The target was a VOC family protein: MTARAIALAPARDCGQGARVTTEPSIHPAPATPAPTTPAPTTPALRWQCVCFDSTDPRRIGSFWEQALGWRRTYDTDDEVVLEPPEGSREDGVSPDILFLRVPEQKSTKNRLHIDLRPTDQGAEVARLETLGAVRADVGQGDDQTWVVLADPDGNEFCVLRAFTDDELADG

The starting binder was a nanobody, numbered sequentially along its chain: QVQLVESGGGLVQPGRSLRLSCAASGYDFSYYAMAWYRQAPGKQRELVASIGPDGITNYADSVKGRFTISRDNGKNTVYLQMNSLKPEDTAVYYCNVYPTSYWGQGTQVTVSS

The predicted pose of the binder on its target:
Amino acid sequence: MTARAIALAPARDCGQGARVTTEPSIHPAPATPAPTTPAPTTPALRWQCVCFDSTDPRRIGSFWEQALGWRRTYDTDDEVVLEPPEGSREDGVSPDILFLRVPEQKSTKNRLHIDLRPTDQGAEVARLETLGAVRADVGQGDDQTWVVLADPDGNEFCVLRAFTDDELADG
Amino acid sequence: QVQLVESGGGLVQPGRSLRLSCAASGYDFSYYAMAWYRQAPGKQRELVASIGPDGITNYADSVKGRFTISRDNGKNTVYLQMNSLKPEDTAVYYCNVYPTSYWGQGTQVTVSS
């Protein structure tokens, strides 16, 4: 396997492609038929990005930028895009993260959340709290190995326990 | 273009105080956590203190109770008040847009009798 991943399409394609178009392009893409290829024997979908709705994409985008150490590759009042660091394990593998402006705030617990694996759970939770995360109670109880936090928009996510040295060595 | 400029370092006697400043420009300062790191000769750079956009702070155990980090979003400046300085605090102090690769050039603090 090569040391460098093949560059993947930027997450802005997901945000741009997923938004309702309000203004047609003066020069639309040509109406060339897609090349016909045999149907694949496996699914032909790629997880391009994860999108978060937000009332303030720049505020929430800066939280996640600092939380993950990812690159901000697109930055407007209505859309912020984060991509993995160049050359990282996630580069070319993990989906990008988009933050898209909406008028409404979160009103109930999310039914989808992110789990994060730290090298030191206590240190990373403290760091995330400095960035603006808060502890959240979604009914998980007190005897769990993970910590539930909410980001500045109230989206719940988990910080898992760190792997032990044996788990890292065992691969 | 992100720029961070530290100032306020110097040579001081043990038990004295210094205040470091970091002037930031080129980004939306008020949205980002800021940190002070230090690096003594022959040692790795270590986190000293951090402050979030909403003013939540965190400190290394070695400086708790002696150092105070603060920020002024109106002046795009982060500060480190260092009281009760010890020779062990001798280092180059760096400002950082935490945890990015944007660093200042550093300011030397030397605590010696």

All structures and binding outcomes here were predicted by computation, and none was measured.

In the first trial, mutating the binder's glycine 52 to aspartate made for a worse predicted binder. Gly52, in the CDR2 loop, had only grazed the target's Thr130. The variant could not be placed reliably on the target, so its contacts offered no explanation.

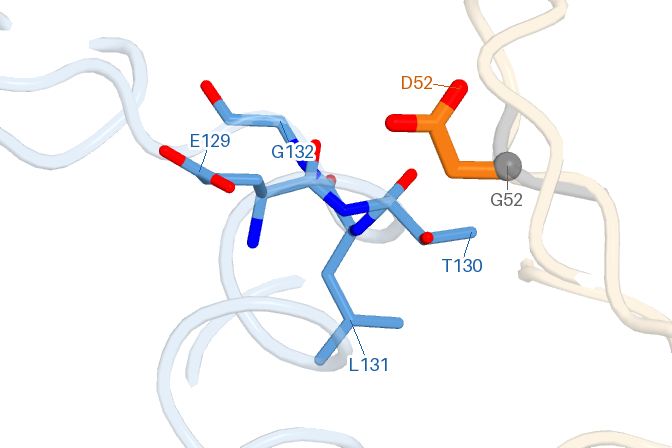
Glycine 52 to aspartate, laid onto the earlier pose near target Thr130, with the old residue gray, the new one orange and target residues blue. These views use one predicted model apiece and draw its polar contacts as dashes; the discussion ignores those that don't recur across predictions.

The serine 50 to arginine variant also performed worse in the prediction than the starting design. Ser50, in CDR2, had lightly touched the target's Thr130. With arginine, the binding arrangement was again uncertain, and the mutation was dropped.

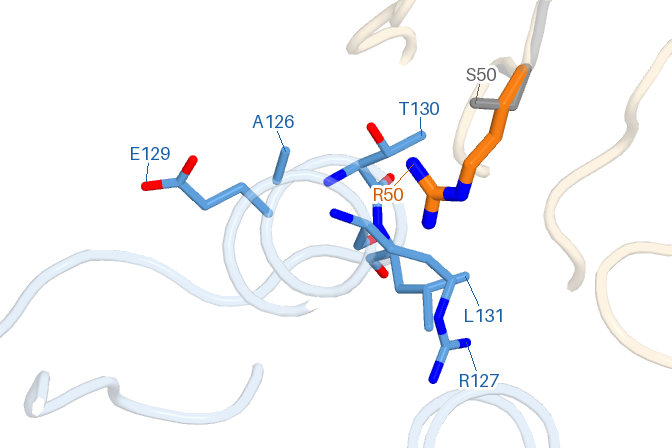
Serine 50 to arginine, laid onto the earlier pose near target Arg127 and Thr130.

Set against the starting design, the tyrosine 98 to glycine variant showed superior predicted binding and became the best design so far. Tyr98, in CDR3, had packed against the target's Arg127 and made a backbone hydrogen bond to its Gln66. Glycine only brushed Gln66, and a salt bridge between binder Asp54 and target Arg59 disappeared. These losses did not explain the gain, although glycine's flexibility may have let the loop settle more comfortably.

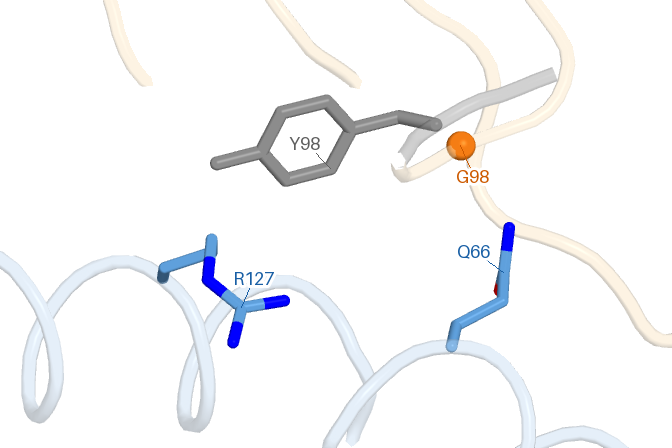
Tyrosine 98 to glycine, with target Gln66 and Arg127.

With serine 50 to leucine included, the binder was expected to outbind the best design so far, and the mutation was kept. Leucine rested against the target's Thr130, which serine had scarcely reached, and binder Asn58 joined it there. Given arginine's earlier result, the position seemed to favor nonpolar bulk, a reasonable partner for threonine's methyl group, over length alone.

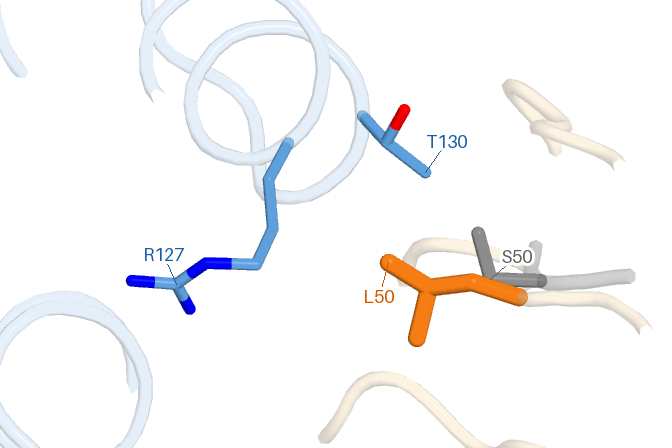
Serine 50 to leucine, with target Arg127 and Thr130.

The next trial combined aspartate 28 to glutamate, isoleucine 56 to methionine, threonine 57 to alanine and valine 97 to isoleucine: predicted binding went up, and all four were carried forward. In CDR2, Met56 reached the target's Glu129 as well as Thr130, where isoleucine had packed. Binder position 28, in CDR1, lost a faint contact with target Arg58, while positions 57 and 97 still just grazed target Thr130 and Gln66, respectively. Methionine's reach may have helped, but no mutation could be credited separately.

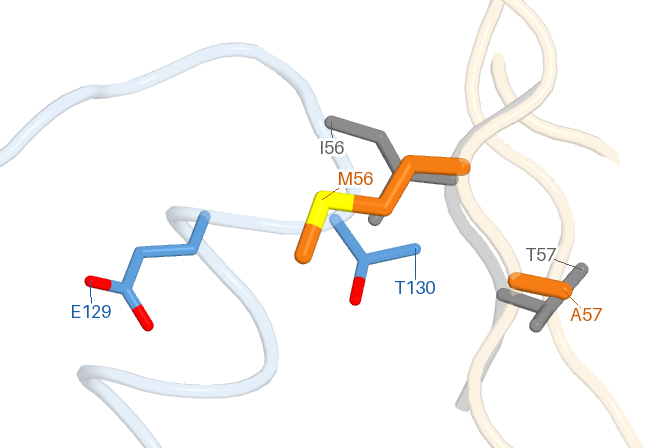
Isoleucine 56 to methionine and threonine 57 to alanine, with target Glu129 and Thr130.

Proline 99 to phenylalanine was evaluated next, and this binder was predicted to bind more strongly than the best design so far. Proline, in CDR3, had lain against the target's Gln66, whereas phenylalanine also covered its Arg127 and Leu131. Binder Tyr31 gained a backbone hydrogen bond to target Ser62 as well. The ring probably suited the nonpolar surface of the leucine and the arginine's stalk, and it was retained.

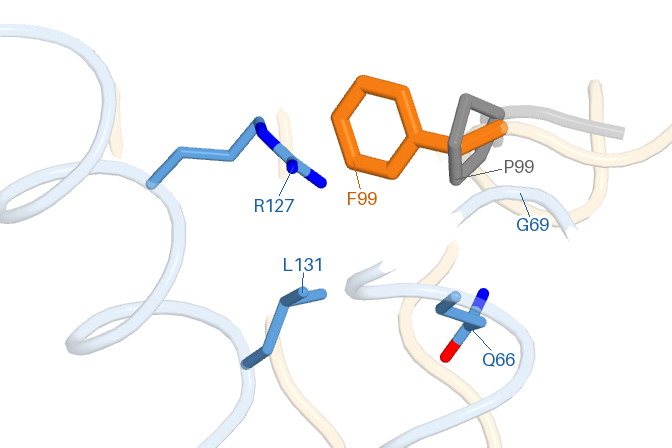
Proline 99 to phenylalanine, with target Gln66, Arg127 and Leu131.

Changing alanine 33 to asparagine made for a far worse predicted binder. This CDR1 residue kept its backbone hydrogen bond to target Gln66, and now also bonded to the backbone of target Thr130 and packed against Leu131. Binder Thr100 gained contact with Gln66. However, binder Leu50 and Met56 lost their packing on Thr130, and Met56 also left target Glu129. The larger side chain apparently won its contacts at the expense of more valuable ones in CDR2, and alanine stayed.

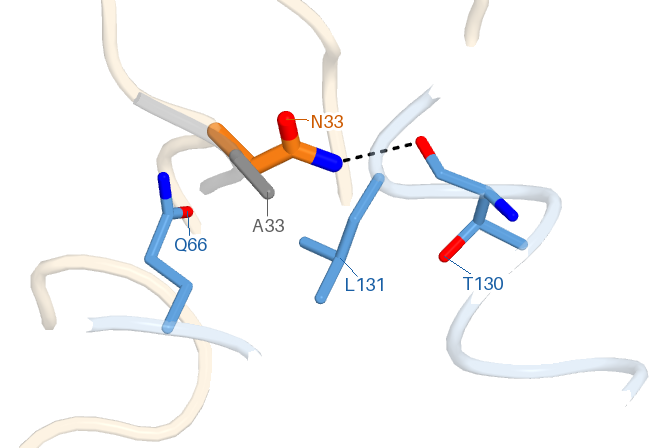
Alanine 33 to asparagine, with target Gln66, Thr130 and Leu131.

The tyrosine 32 to arginine variant was computed to perform worse than the best design so far and was set aside. Tyr32, in CDR1, had lain across the target's Ser62, Glu65 and Gln66, hydrogen bonding to Glu65 and Arg72. Arginine formed a salt bridge with Glu65 and a hydrogen bond to Ser62, but brought its positive charge close to Arg72, and binder Tyr31 lost its backbone bond to Ser62. A neutral hydroxyl was probably the better partner for these two oppositely charged target residues.

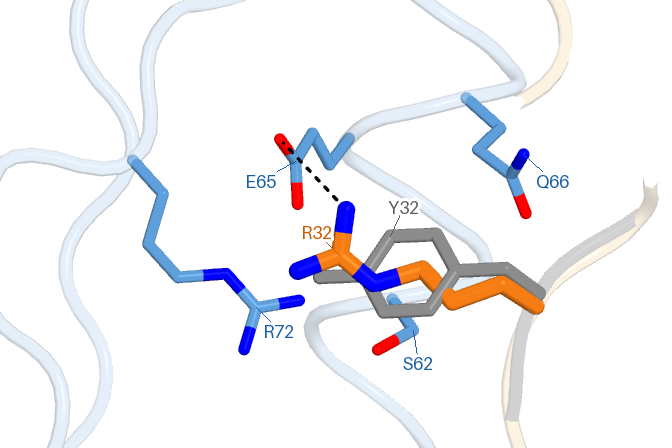
Tyrosine 32 to arginine, with target Ser62, Glu65, Gln66 and Arg72.

When the tyrosine 31 to phenylalanine variant was set against the best design so far, its predicted binding was about the same. The ring still packed against the target's Arg58 and Arg59, although the hydrogen bond to its Asp56 and the backbone bond to its Ser62 were gone. Packing thus seemed to matter more here than those bonds. Tyrosine remained in place.

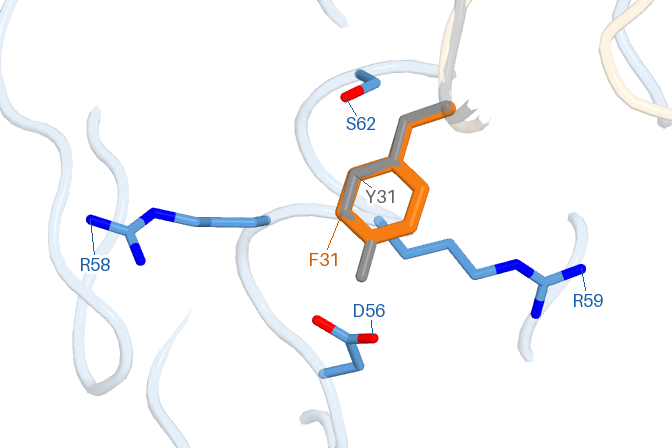
Tyrosine 31 to phenylalanine, with target Asp56, Arg58, Arg59 and Ser62.

With serine introduced by the mutation tyrosine 32 to serine, the binder was expected to fall far short of the best design so far. Serine only skimmed the target's Ser62 and Gln66. Binder Tyr27 took over the hydrogen bonds to target Glu65 and Arg72, but binder Tyr31, Met56 and Asn58 all lost contacts. The ring of Tyr32 may therefore have steadied CDR2 as well as its own loop, and it was kept.

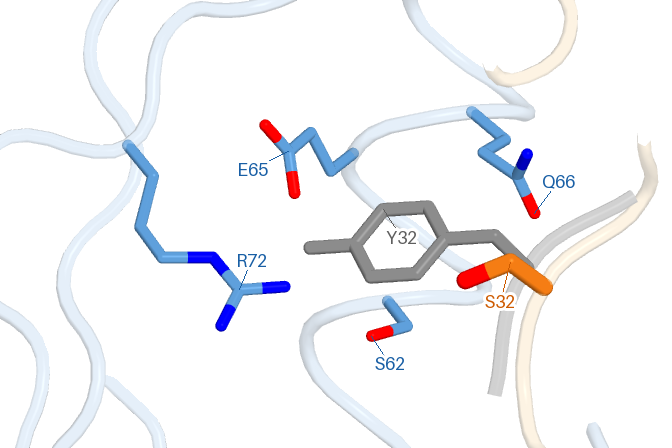
Tyrosine 32 to serine, with target Ser62, Glu65, Gln66 and Arg72.

Another trial joined tyrosine 31 to aspartate, glycine 52 to tyrosine, isoleucine 97 to serine and phenylalanine 99 to tryptophan: predicted binding went down sharply, and none was adopted. The set replaced two well-packed binder rings, Tyr31 and Phe99, along with two residues in marginal contact. No dependable arrangement of the complex emerged, and the loss could not be assigned to any one mutation.

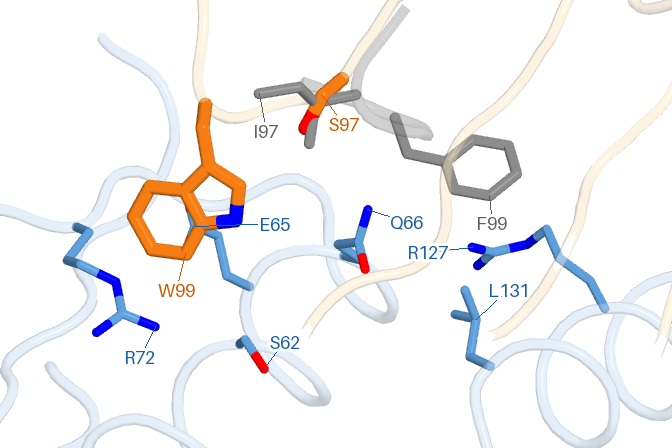
Phenylalanine 99 to tryptophan and isoleucine 97 to serine, laid onto the earlier pose near target Gln66, Arg127 and Leu131.

On evaluation, phenylalanine 99 to glutamine gave weaker modelled binding than the best design so far and was discarded. Glutamine packed against the target's Arg127 and hydrogen bonded to it, but gave up the ring's packing on Gln66 and Leu131. Like proline, it covered less of this patch, which probably cost more than the polar bond returned.

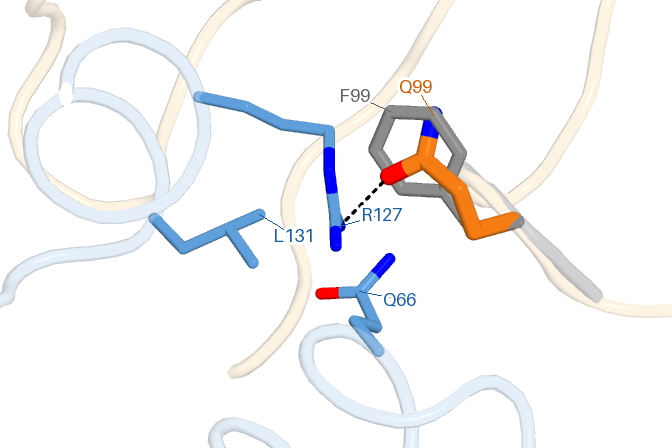
Phenylalanine 99 to glutamine, with target Gln66, Arg127 and Leu131.

Mutating isoleucine 51 to threonine made for an essentially unchanged binder in the prediction. Either residue at this CDR2 position made only glancing contact with the target's Thr130, suggesting a minor role in recognition. Isoleucine was retained.

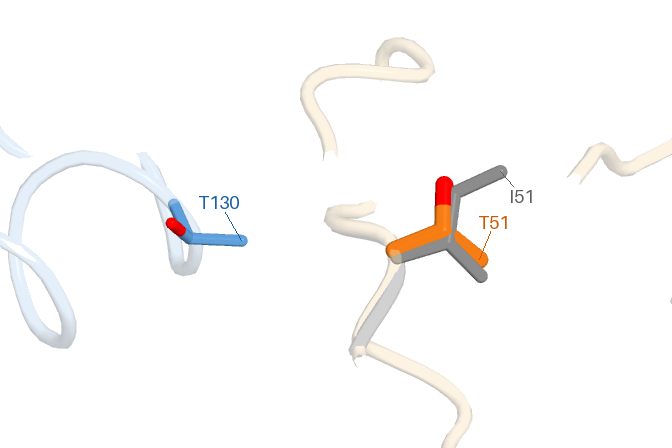
Isoleucine 51 to threonine, with target Thr130.

A variant carrying glutamate 28 to aspartate, tyrosine 32 to arginine, alanine 57 to isoleucine and asparagine 58 to threonine was predicted to perform far worse than the best design so far and was dropped. Binder Asp28 gained a salt bridge to target Arg58. At the target's Thr130, binder Thr58 replaced packing with a hydrogen bond, and Ile57 lost a faint contact. Binder Arg32 again paired with target Glu65 close to the like charge of Arg72. Arginine alone had done less harm, so the other mutations probably contributed, though the contacts did not show how.

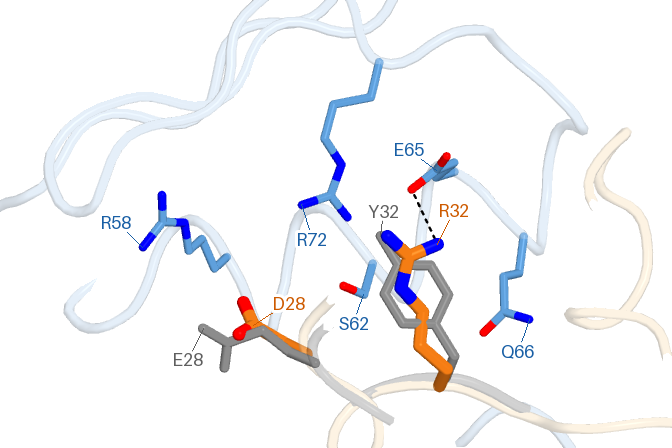
Tyrosine 32 to arginine and glutamate 28 to aspartate, with target Arg58, Glu65 and Arg72.

Compared with the best design so far, the tyrosine 32 to threonine variant showed inferior predicted binding and was not kept. Threonine hardly reached the target's Ser62 and Gln66, and new contacts from binder Tyr27 and Thr100 to target Glu65 apparently could not replace the ring. The penalty was smaller than with serine, perhaps because the CDR2 packing survived.

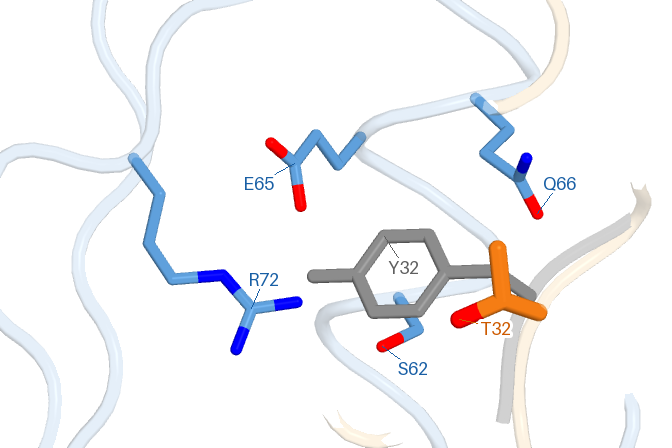
Tyrosine 32 to threonine, with target Ser62, Glu65, Gln66 and Arg72.

The best design overall carried Glu28, Leu50, Met56, Ala57, Ile97, Gly98 and Phe99. It had a confidently modelled interface and was predicted to bind far better than the start: QVQLVESGGGLVQPGRSLRLSCAASGYEFSYYAMAWYRQAPGKQRELVALIGPDGMANYADSVKGRFTISRDNGKNTVYLQMNSLKPEDTAVYYCNIGFTSYWGQGTQVTVSS

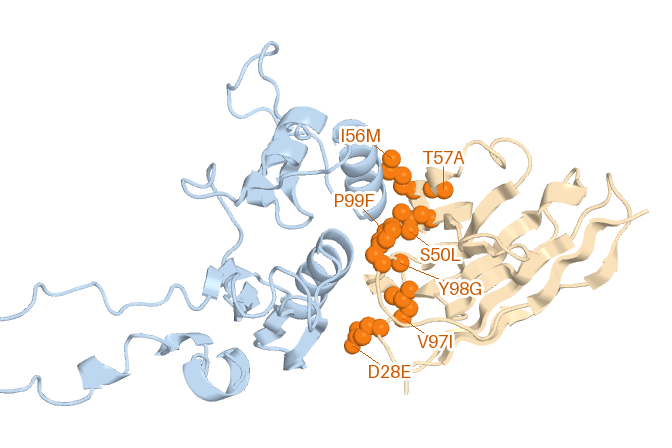
The final complex, with the target pale blue, the binder pale orange and side chains that differ from the start as orange spheres.

Against this target, the predictions favored three aromatic binder residues. Tyr32 lay on the target helix bearing Ser62, Glu65 and Gln66 and bonded to both Glu65 and Arg72. Phe99 spanned target Gln66, Arg127 and Leu131, and either tyrosine or phenylalanine at position 31 covered target Arg58 and Arg59. Beside these rings, the predictions preferred the binder's small Ala33 and Gly98, both of which made backbone hydrogen bonds to Gln66 in the final complex. Around target Thr130 they favored nonpolar packing from binder Leu50, accompanied by Met56 and Asn58, whose individual value was untested. They disfavored arginine or small polar residues at binder position 32, asparagine at 33, arginine at 50, aspartate at 52 and glutamine at 99. New hydrogen bonds and salt bridges generally did not improve predicted binding when established packing was lost.